# Designing a minibinder against a DUF2247 family protein

The target is a DUF2247 family protein from Pseudomonadota, and the sequence used may be just one domain of it. The binding site consists largely of loops, flanked by helices.

Target sequence: MSWHDALWGYEHQMIGWSGIVELAKDRLCCELDQLIVELSQLRKSEAWKVAELLHSLVSTEHEQSEIISIKKWLFLNLYWLFENKEKIEDPLGGVEKIYADFNYPHEIEDFVRYMPVSGDYDPAEYTINENINRLFYKWRIYLDLT

Starting binder: SALREALDRFLRGLRAFLEVVGHRRRQVAEEEPGDREAAEREVDEFFRRGIRYNWQLFRAAVREAEQ

Predicted structure:
Amino acid sequence: MSWHDALWGYEHQMIGWSGIVELAKDRLCCELDQLIVELSQLRKSEAWKVAELLHSLVSTEHEQSEIISIKKWLFLNLYWLFENKEKIEDPLGGVEKIYADFNYPHEIEDFVRYMPVSGDYDPAEYTINENINRLFYKWRIYLDLT
Amino acid sequence: SALREALDRFLRGLRAFLEVVGHRRRQVAEEEPGDREAAEREVDEFFRRGIRYNWQLFRAAVREAEQ
């Protein structure tokens, strides 16, 4: 995960100030940098500094397309939802929300409930449970290939 | 009732699908005029497939509700 990714996630409410602090701490095991040290040591009362420090770190990185960050966060949201699905009343509804929040990305359509699939699949030839299981299977495959 | 639940799910699914169709139609309107006709045909095909798909989901739910 680059600082471009962290900034995008922070500005779009995908990760909070404390998560950014943890990312900085993890990075210090591999890279010693004054901005990273400062970011890693922020307290709750200093959370307002996060965006400024992230912008400074981004300015030191090789330029990166926003699309790269969006796809990483899409994957992370779907990954976390899949790993926590047993704790959630309607995990497939969660996929629908992620789909809408990320502006209906074609790449996950095959496992969004109510979206048609390509080919000759006819859901009337299967039980409700079989149709549901196909969605979870496609979701797992997506996470494995990305 | 199980039949009422099947109908409610169908209507929610159709609404969710039609929202996506609306989004795709707005994207097509932003295409170059030369590419627009093919993109419109693709969205129209998507619309027809999604209507049929959701109808078949409804049929499966009704069949199961009636046992």

The binder has 67 residues, so any higher residue number belongs to the target. Its first helix initially lies against target Tyr99, Tyr104, His106, Glu109 and the loop from Tyr114 to Pro116. Its second helix follows that loop onward to Pro123, Ala124 and Ile128.

Nothing here is measured: every structure and every effect on binding is a computed prediction. Each candidate adds one substitution to the running best, which begins as the starting binder.

## p.Ala60Val

Q: What does p.Ala60Val do to the binder's predicted affinity?

A: It raises it. Ala60, on the second helix, only grazes target Pro123, Ala124 and Tyr126. Valine adds two methyl groups and rests against Ala124, Thr127 and Ile128, probably filling a shallow hollow that alanine leaves open. This candidate becomes the running best.

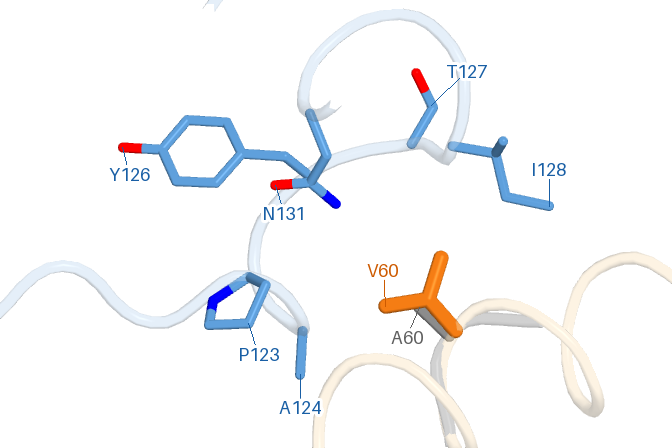
Binder p.Ala60Val, with the old side chain in gray and the new in orange, beside target Ala124, Thr127 and Ile128 in blue. Dashes in these pictures mark polar contacts in a single prediction; the discussion ignores those that don't recur across predictions.

## p.Val60Tyr

Q: Is the p.Val60Tyr candidate expected to bind more tightly or more loosely than the running best?

A: Far more loosely, in the model. Tyrosine keeps Ala124 and Ile128 as partners and hydrogen-bonds to the Ala124 backbone, but gives up Thr127. Contacts shift along the first helix too, where binder Arg24 loses target His106. The ring is probably too large for this spot and unsettles the whole binder. Val60 stays.

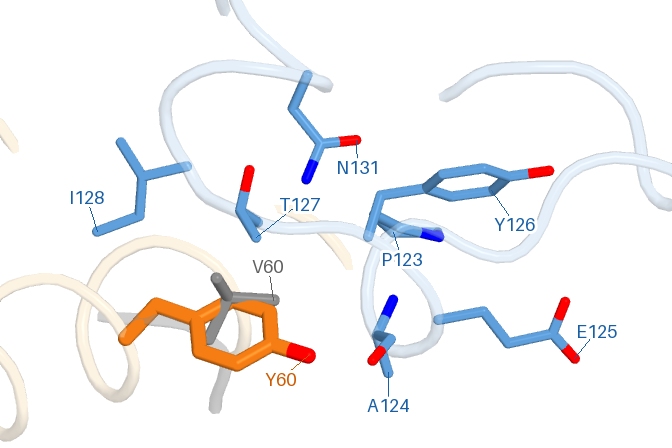
Binder p.Val60Tyr beside target Ala124, Thr127 and Ile128.

## p.Gly50Lys

Q: Does p.Gly50Lys at least equal the running best in predicted binding?

A: No, it falls far short. Gly50, on the second helix, lightly brushes target Pro116. With lysine there, the binder cannot be placed reliably, so there are no new contacts to interpret. Glycine's lack of a side chain may be what lets the helix sit close to the loop, and it is retained.

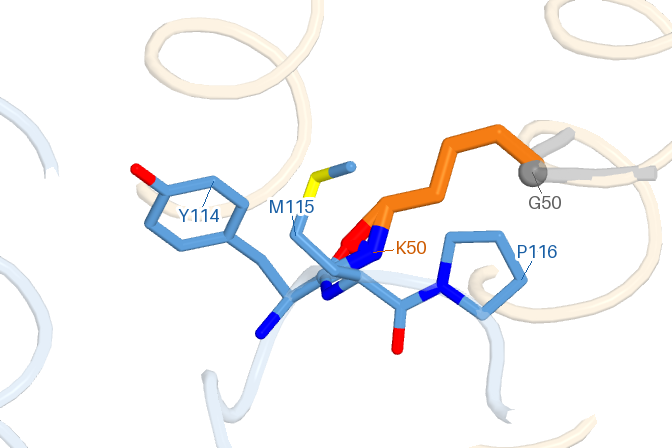
Binder p.Gly50Lys beside target Tyr114, Met115 and Pro116.

## p.Tyr53Ile

Q: Should the p.Tyr53Ile candidate be expected to bind worse than the running best?

A: Yes, the prediction is much worse. Tyr53, on the second helix, spreads across target Tyr114, Met115, Pro116, Tyr121 and Pro123. Isoleucine reaches only the prolines. Although hydrophobic, this short, branched side chain apparently cannot cover the surface that a flat ring does. Tyr53 stays.

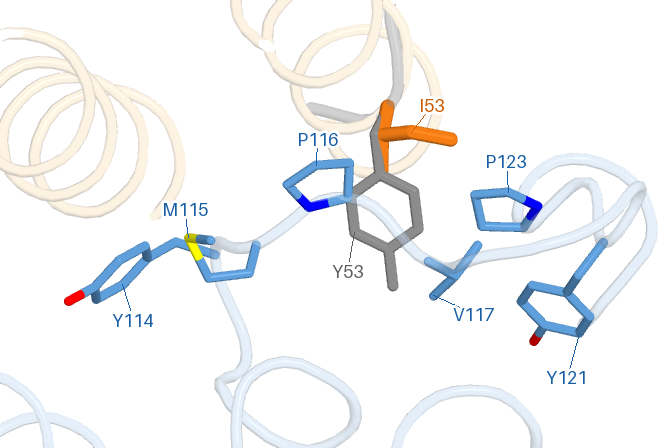
Binder p.Tyr53Ile among target Tyr114, Met115, Pro116, Tyr121 and Pro123.

## p.Ala61Phe

Q: How would you characterise the modelled effect of p.Ala61Phe on binding?

A: It is neutral. Ala61, late in the second helix, scarcely meets target Ile128, whereas phenylalanine leans against it. Meanwhile binder Gln56 fits closer to target Asp122, and Val60 loses Thr127. The gains and the loss may cancel, and the substitution is not carried forward.

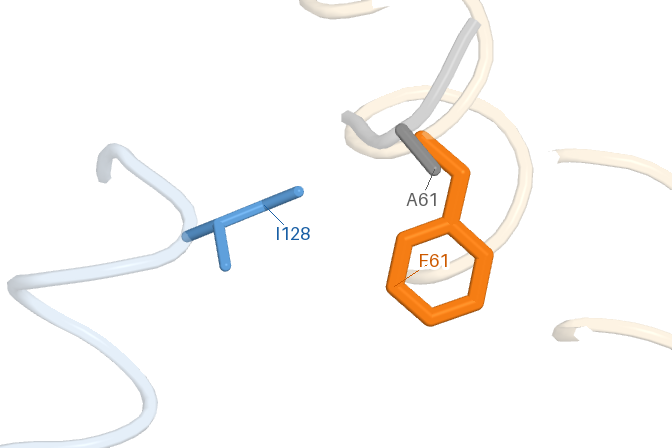
Binder p.Ala61Phe beside target Ile128.

## p.Asn54Trp

Q: Does p.Asn54Trp represent an improvement in predicted binding?

A: No, it is a large regression. Asn54, on the second helix, hydrogen-bonds to the backbone of target Tyr114. Tryptophan also makes such a bond and adds packing against that residue. Elsewhere, however, contacts rearrange, and binder Phe17 loses target Met115. The bulky indole plausibly disturbs how the helices sit on the loop. Asn54 is kept.

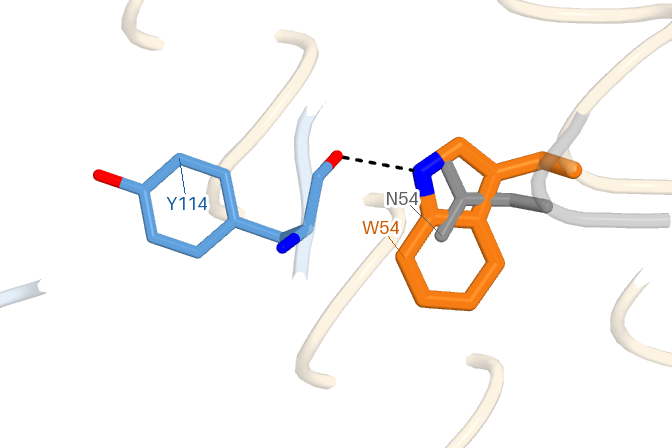
Binder p.Asn54Trp beside target Tyr114.

## p.Phe46Pro

Q: What does p.Phe46Pro do to predicted affinity?

A: Nothing meaningful; computed affinity holds steady. Phe46, on the second helix, lies against target Glu109 and Pro116, while proline makes no lasting target contact. That is surprising, since proline also tends to disrupt helices. Either the ring contributes little, or new contacts compensate, such as binder Ala16 and Val20 meeting target Tyr114. The running best keeps Phe46.

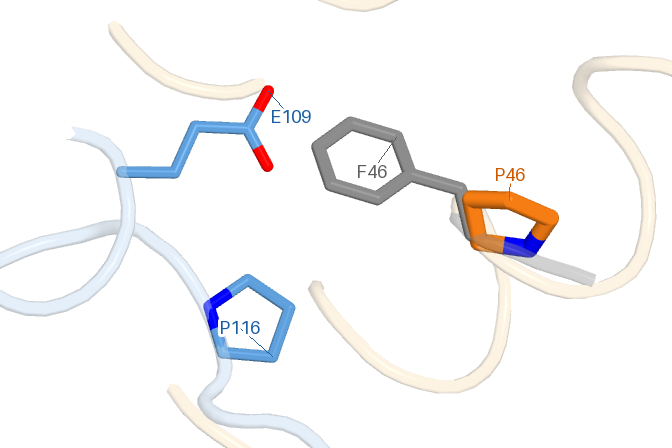
Binder p.Phe46Pro near target Glu109 and Pro116.

## p.Tyr53Met

Q: Does the model have the p.Tyr53Met candidate binding more tightly or more loosely than the running best?

A: More loosely, though the predicted loss is smaller than with isoleucine. Methionine preserves tyrosine's contacts with target Tyr114, Met115, Pro116 and Pro123, but misses Tyr121. Its long, flexible chain seems to recover much of the coverage without matching a broad, rigid ring. Tyr53 remains.

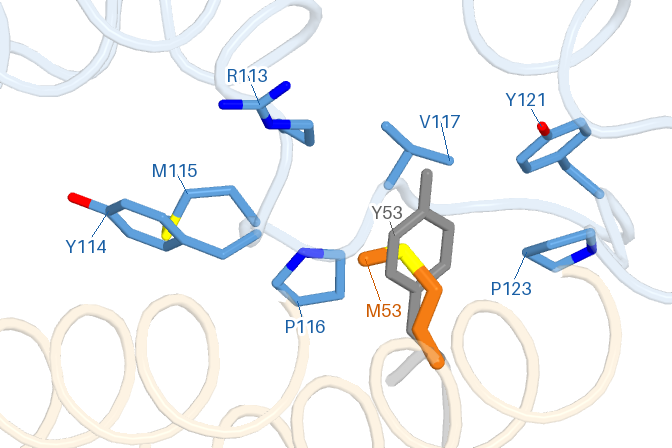
Binder p.Tyr53Met among target Tyr114, Met115, Pro116, Tyr121 and Pro123.

## p.Phe46Tyr

Q: Is the p.Phe46Tyr candidate predicted to be at least as good as the running best?

A: Yes, it roughly matches it. The ring still rests on target Glu109 and Pro116, and the added hydroxyl hydrogen-bonds to Glu109. That bond may simply replace bonds to water. Together with the proline result, this suggests that position 46 is forgiving. The substitution is not adopted.

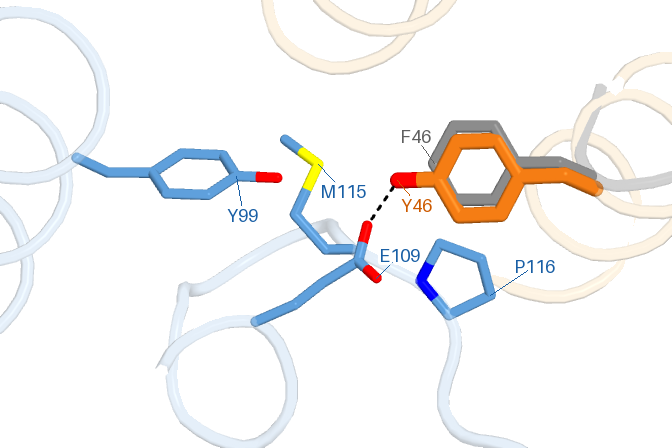
Binder p.Phe46Tyr beside target Glu109 and Pro116.

## p.Glu64Leu

Q: Is p.Glu64Leu expected to weaken binding?

A: No, the prediction is about the same. Glu64, near the end of the second helix, touches target Thr127 and Ile128 and hydrogen-bonds to the Ile128 backbone. Leucine retains only the packing on Ile128, and the first helix gains some contacts while losing others. A nonpolar contact may serve as well as a polar one at this edge. Glu64 stays.

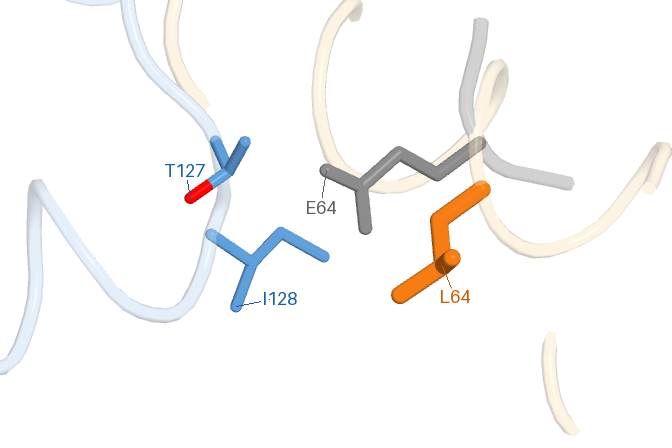
Binder p.Glu64Leu beside target Thr127 and Ile128.

## p.His23Phe

Q: How is p.His23Phe predicted to affect binding?

A: Favourably: modelled binding improves. His23, on the first helix, lies against target Tyr104. Phenylalanine keeps that contact and extends to Asn103. Its larger, less polar ring probably suits the tyrosine better and is easier to bury. Other contacts shift, but the same shifts accompany p.Tyr53Ile, so they are unlikely to explain the gain alone. This candidate, carrying Phe23 and Val60, becomes the running best.

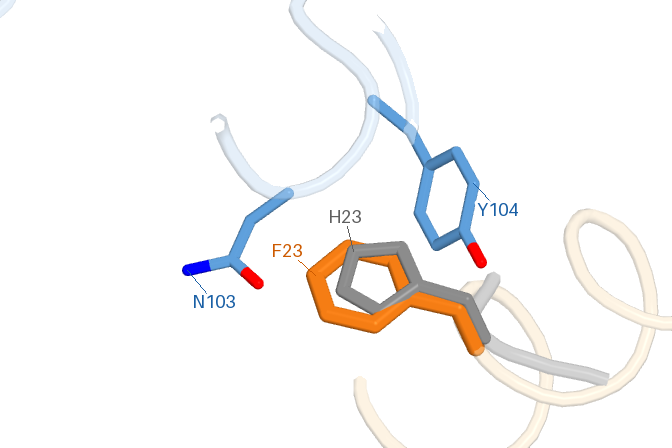
Binder p.His23Phe beside target Asn103 and Tyr104.

## p.Leu57Asn

Q: Does p.Leu57Asn improve on the running best in modelled binding?

A: No, it is a regression. Both leucine and asparagine touch target Pro123 from the second helix, so the contacts do not explain the difference. Chemistry offers a possible reason: an amide gives up water only to face a nonpolar proline ring, and asparagine also favours helices less than leucine does. Leu57 is retained.

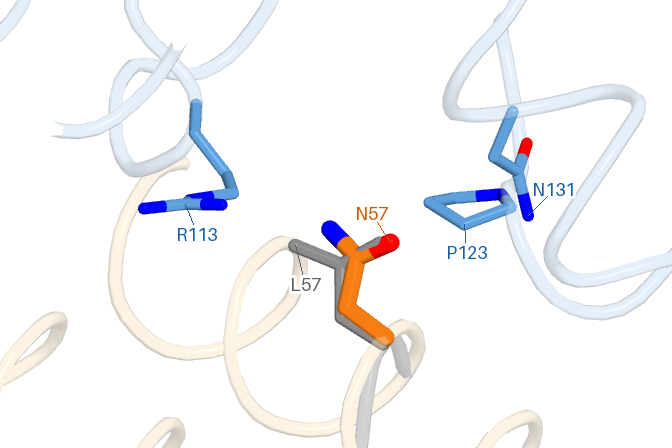
Binder p.Leu57Asn beside target Pro123.

## p.Val60His

Q: What happens to predicted affinity with p.Val60His?

A: It drops. Histidine hydrogen-bonds to the backbone of target Pro123 and Tyr126 and still touches Ala124 and Ile128, but loses valine's contact with Thr127. Binder Gln56 and Arg63 both lose Ala124, and Tyr53 loses Tyr121. As with tyrosine here, a ring seems to crowd the site, and new hydrogen bonds do not make up for it. Val60 stays.

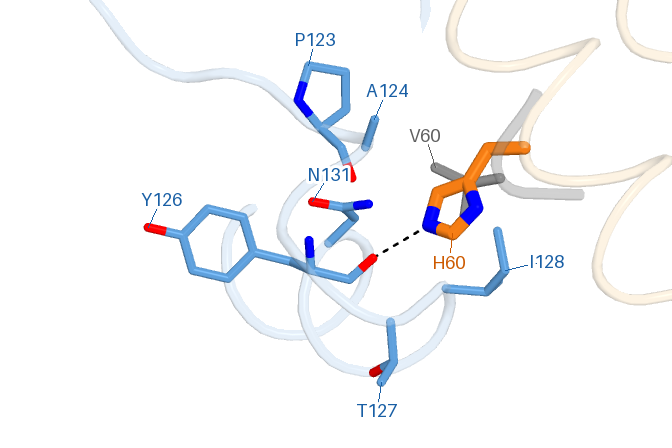
Binder p.Val60His among target Pro123, Ala124, Tyr126, Thr127 and Ile128.

## p.Glu19Lys

Q: Is the p.Glu19Lys candidate predicted to bind more tightly or more loosely than the running best?

A: Neither; it is expected to bind about as well. At this first-helix position, glutamate and lysine alike only skim target Tyr104. The side chain probably faces mostly solvent, where reversing its charge matters little. Glu19 is kept.

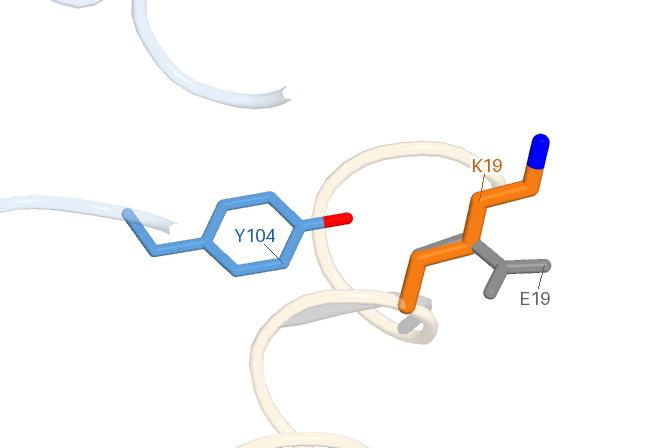
Binder p.Glu19Lys near target Tyr104.

## p.Tyr53Trp

Q: Does p.Tyr53Trp clear the bar set by the running best in predicted binding?

A: Yes, it about equals it. Tryptophan keeps all of tyrosine's partners, adds target Val117 and hydrogen-bonds to the Arg113 backbone. This supports the idea that the loop wants a broad aromatic face, although the extra contacts bring no clear benefit. Tyr53 remains in the running best.

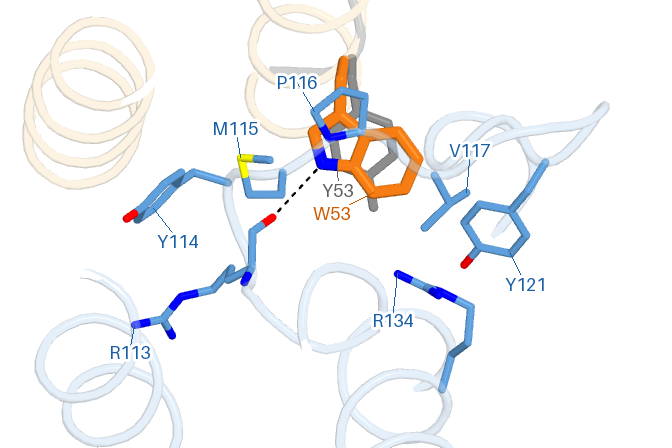
Binder p.Tyr53Trp among target Arg113, Tyr114, Met115, Pro116, Val117 and Tyr121.

## p.Tyr53Arg

Q: Should p.Tyr53Arg bind worse than the running best, according to the model?

A: Yes, far worse. Tyrosine covers the target loop from Tyr114 to Pro123, but the arginine candidate yields no trustworthy arrangement of the complex. Arginine has ample length, so the likely problem is placing a flexible, charged side chain on a largely nonpolar patch. Tyr53 stays.

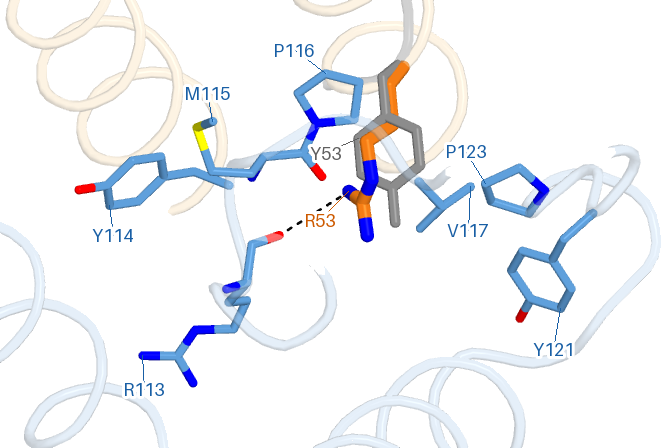
Binder p.Tyr53Arg near target Tyr114, Met115, Pro116, Tyr121 and Pro123.

## The final design

The best design overall is p.His23Phe/p.Ala60Val. It is predicted to bind far better than the starting binder, and its interface is modelled with confidence.

Final binder: SALREALDRFLRGLRAFLEVVGFRRRQVAEEEPGDREAAEREVDEFFRRGIRYNWQLFRVAVREAEQ

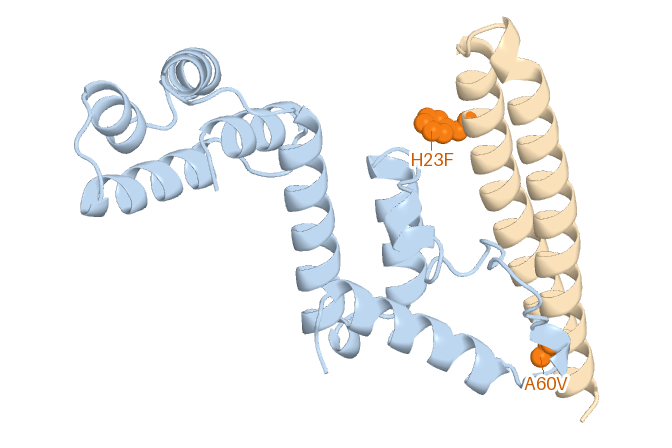
The final complex, with the target in pale blue, the binder in pale orange and the substituted Phe23 and Val60 side chains as orange spheres.

## What this target wants from a binder

The predictions favour a broad aromatic side chain, tyrosine or tryptophan, at binder position 53, covering target Tyr114, Met115, Pro116, Tyr121 and Pro123. Around it they favour glycine at 50, asparagine at 54 to bond with the Tyr114 backbone, and nonpolar leucine at 57 against Pro123. Farther out, they favour compact valine at 60, against Ala124, Thr127 and Ile128, and phenylalanine at 23, against Asn103 and Tyr104.

Binder Phe17 and Val20 also pack against the target, Arg24 forms a salt bridge with Glu109, and Gln56 and Arg63 supply hydrogen bonds, but their importance is untested. Positions 19, 46, 61 and 64 tolerate the substitutions tried.

The predictions argue against lysine at 50, the nonaromatic replacements tried at 53, tryptophan at 54, asparagine at 57 and rings at 60. Throughout, they favour a side chain that fits its patch over one that merely adds a hydrogen bond.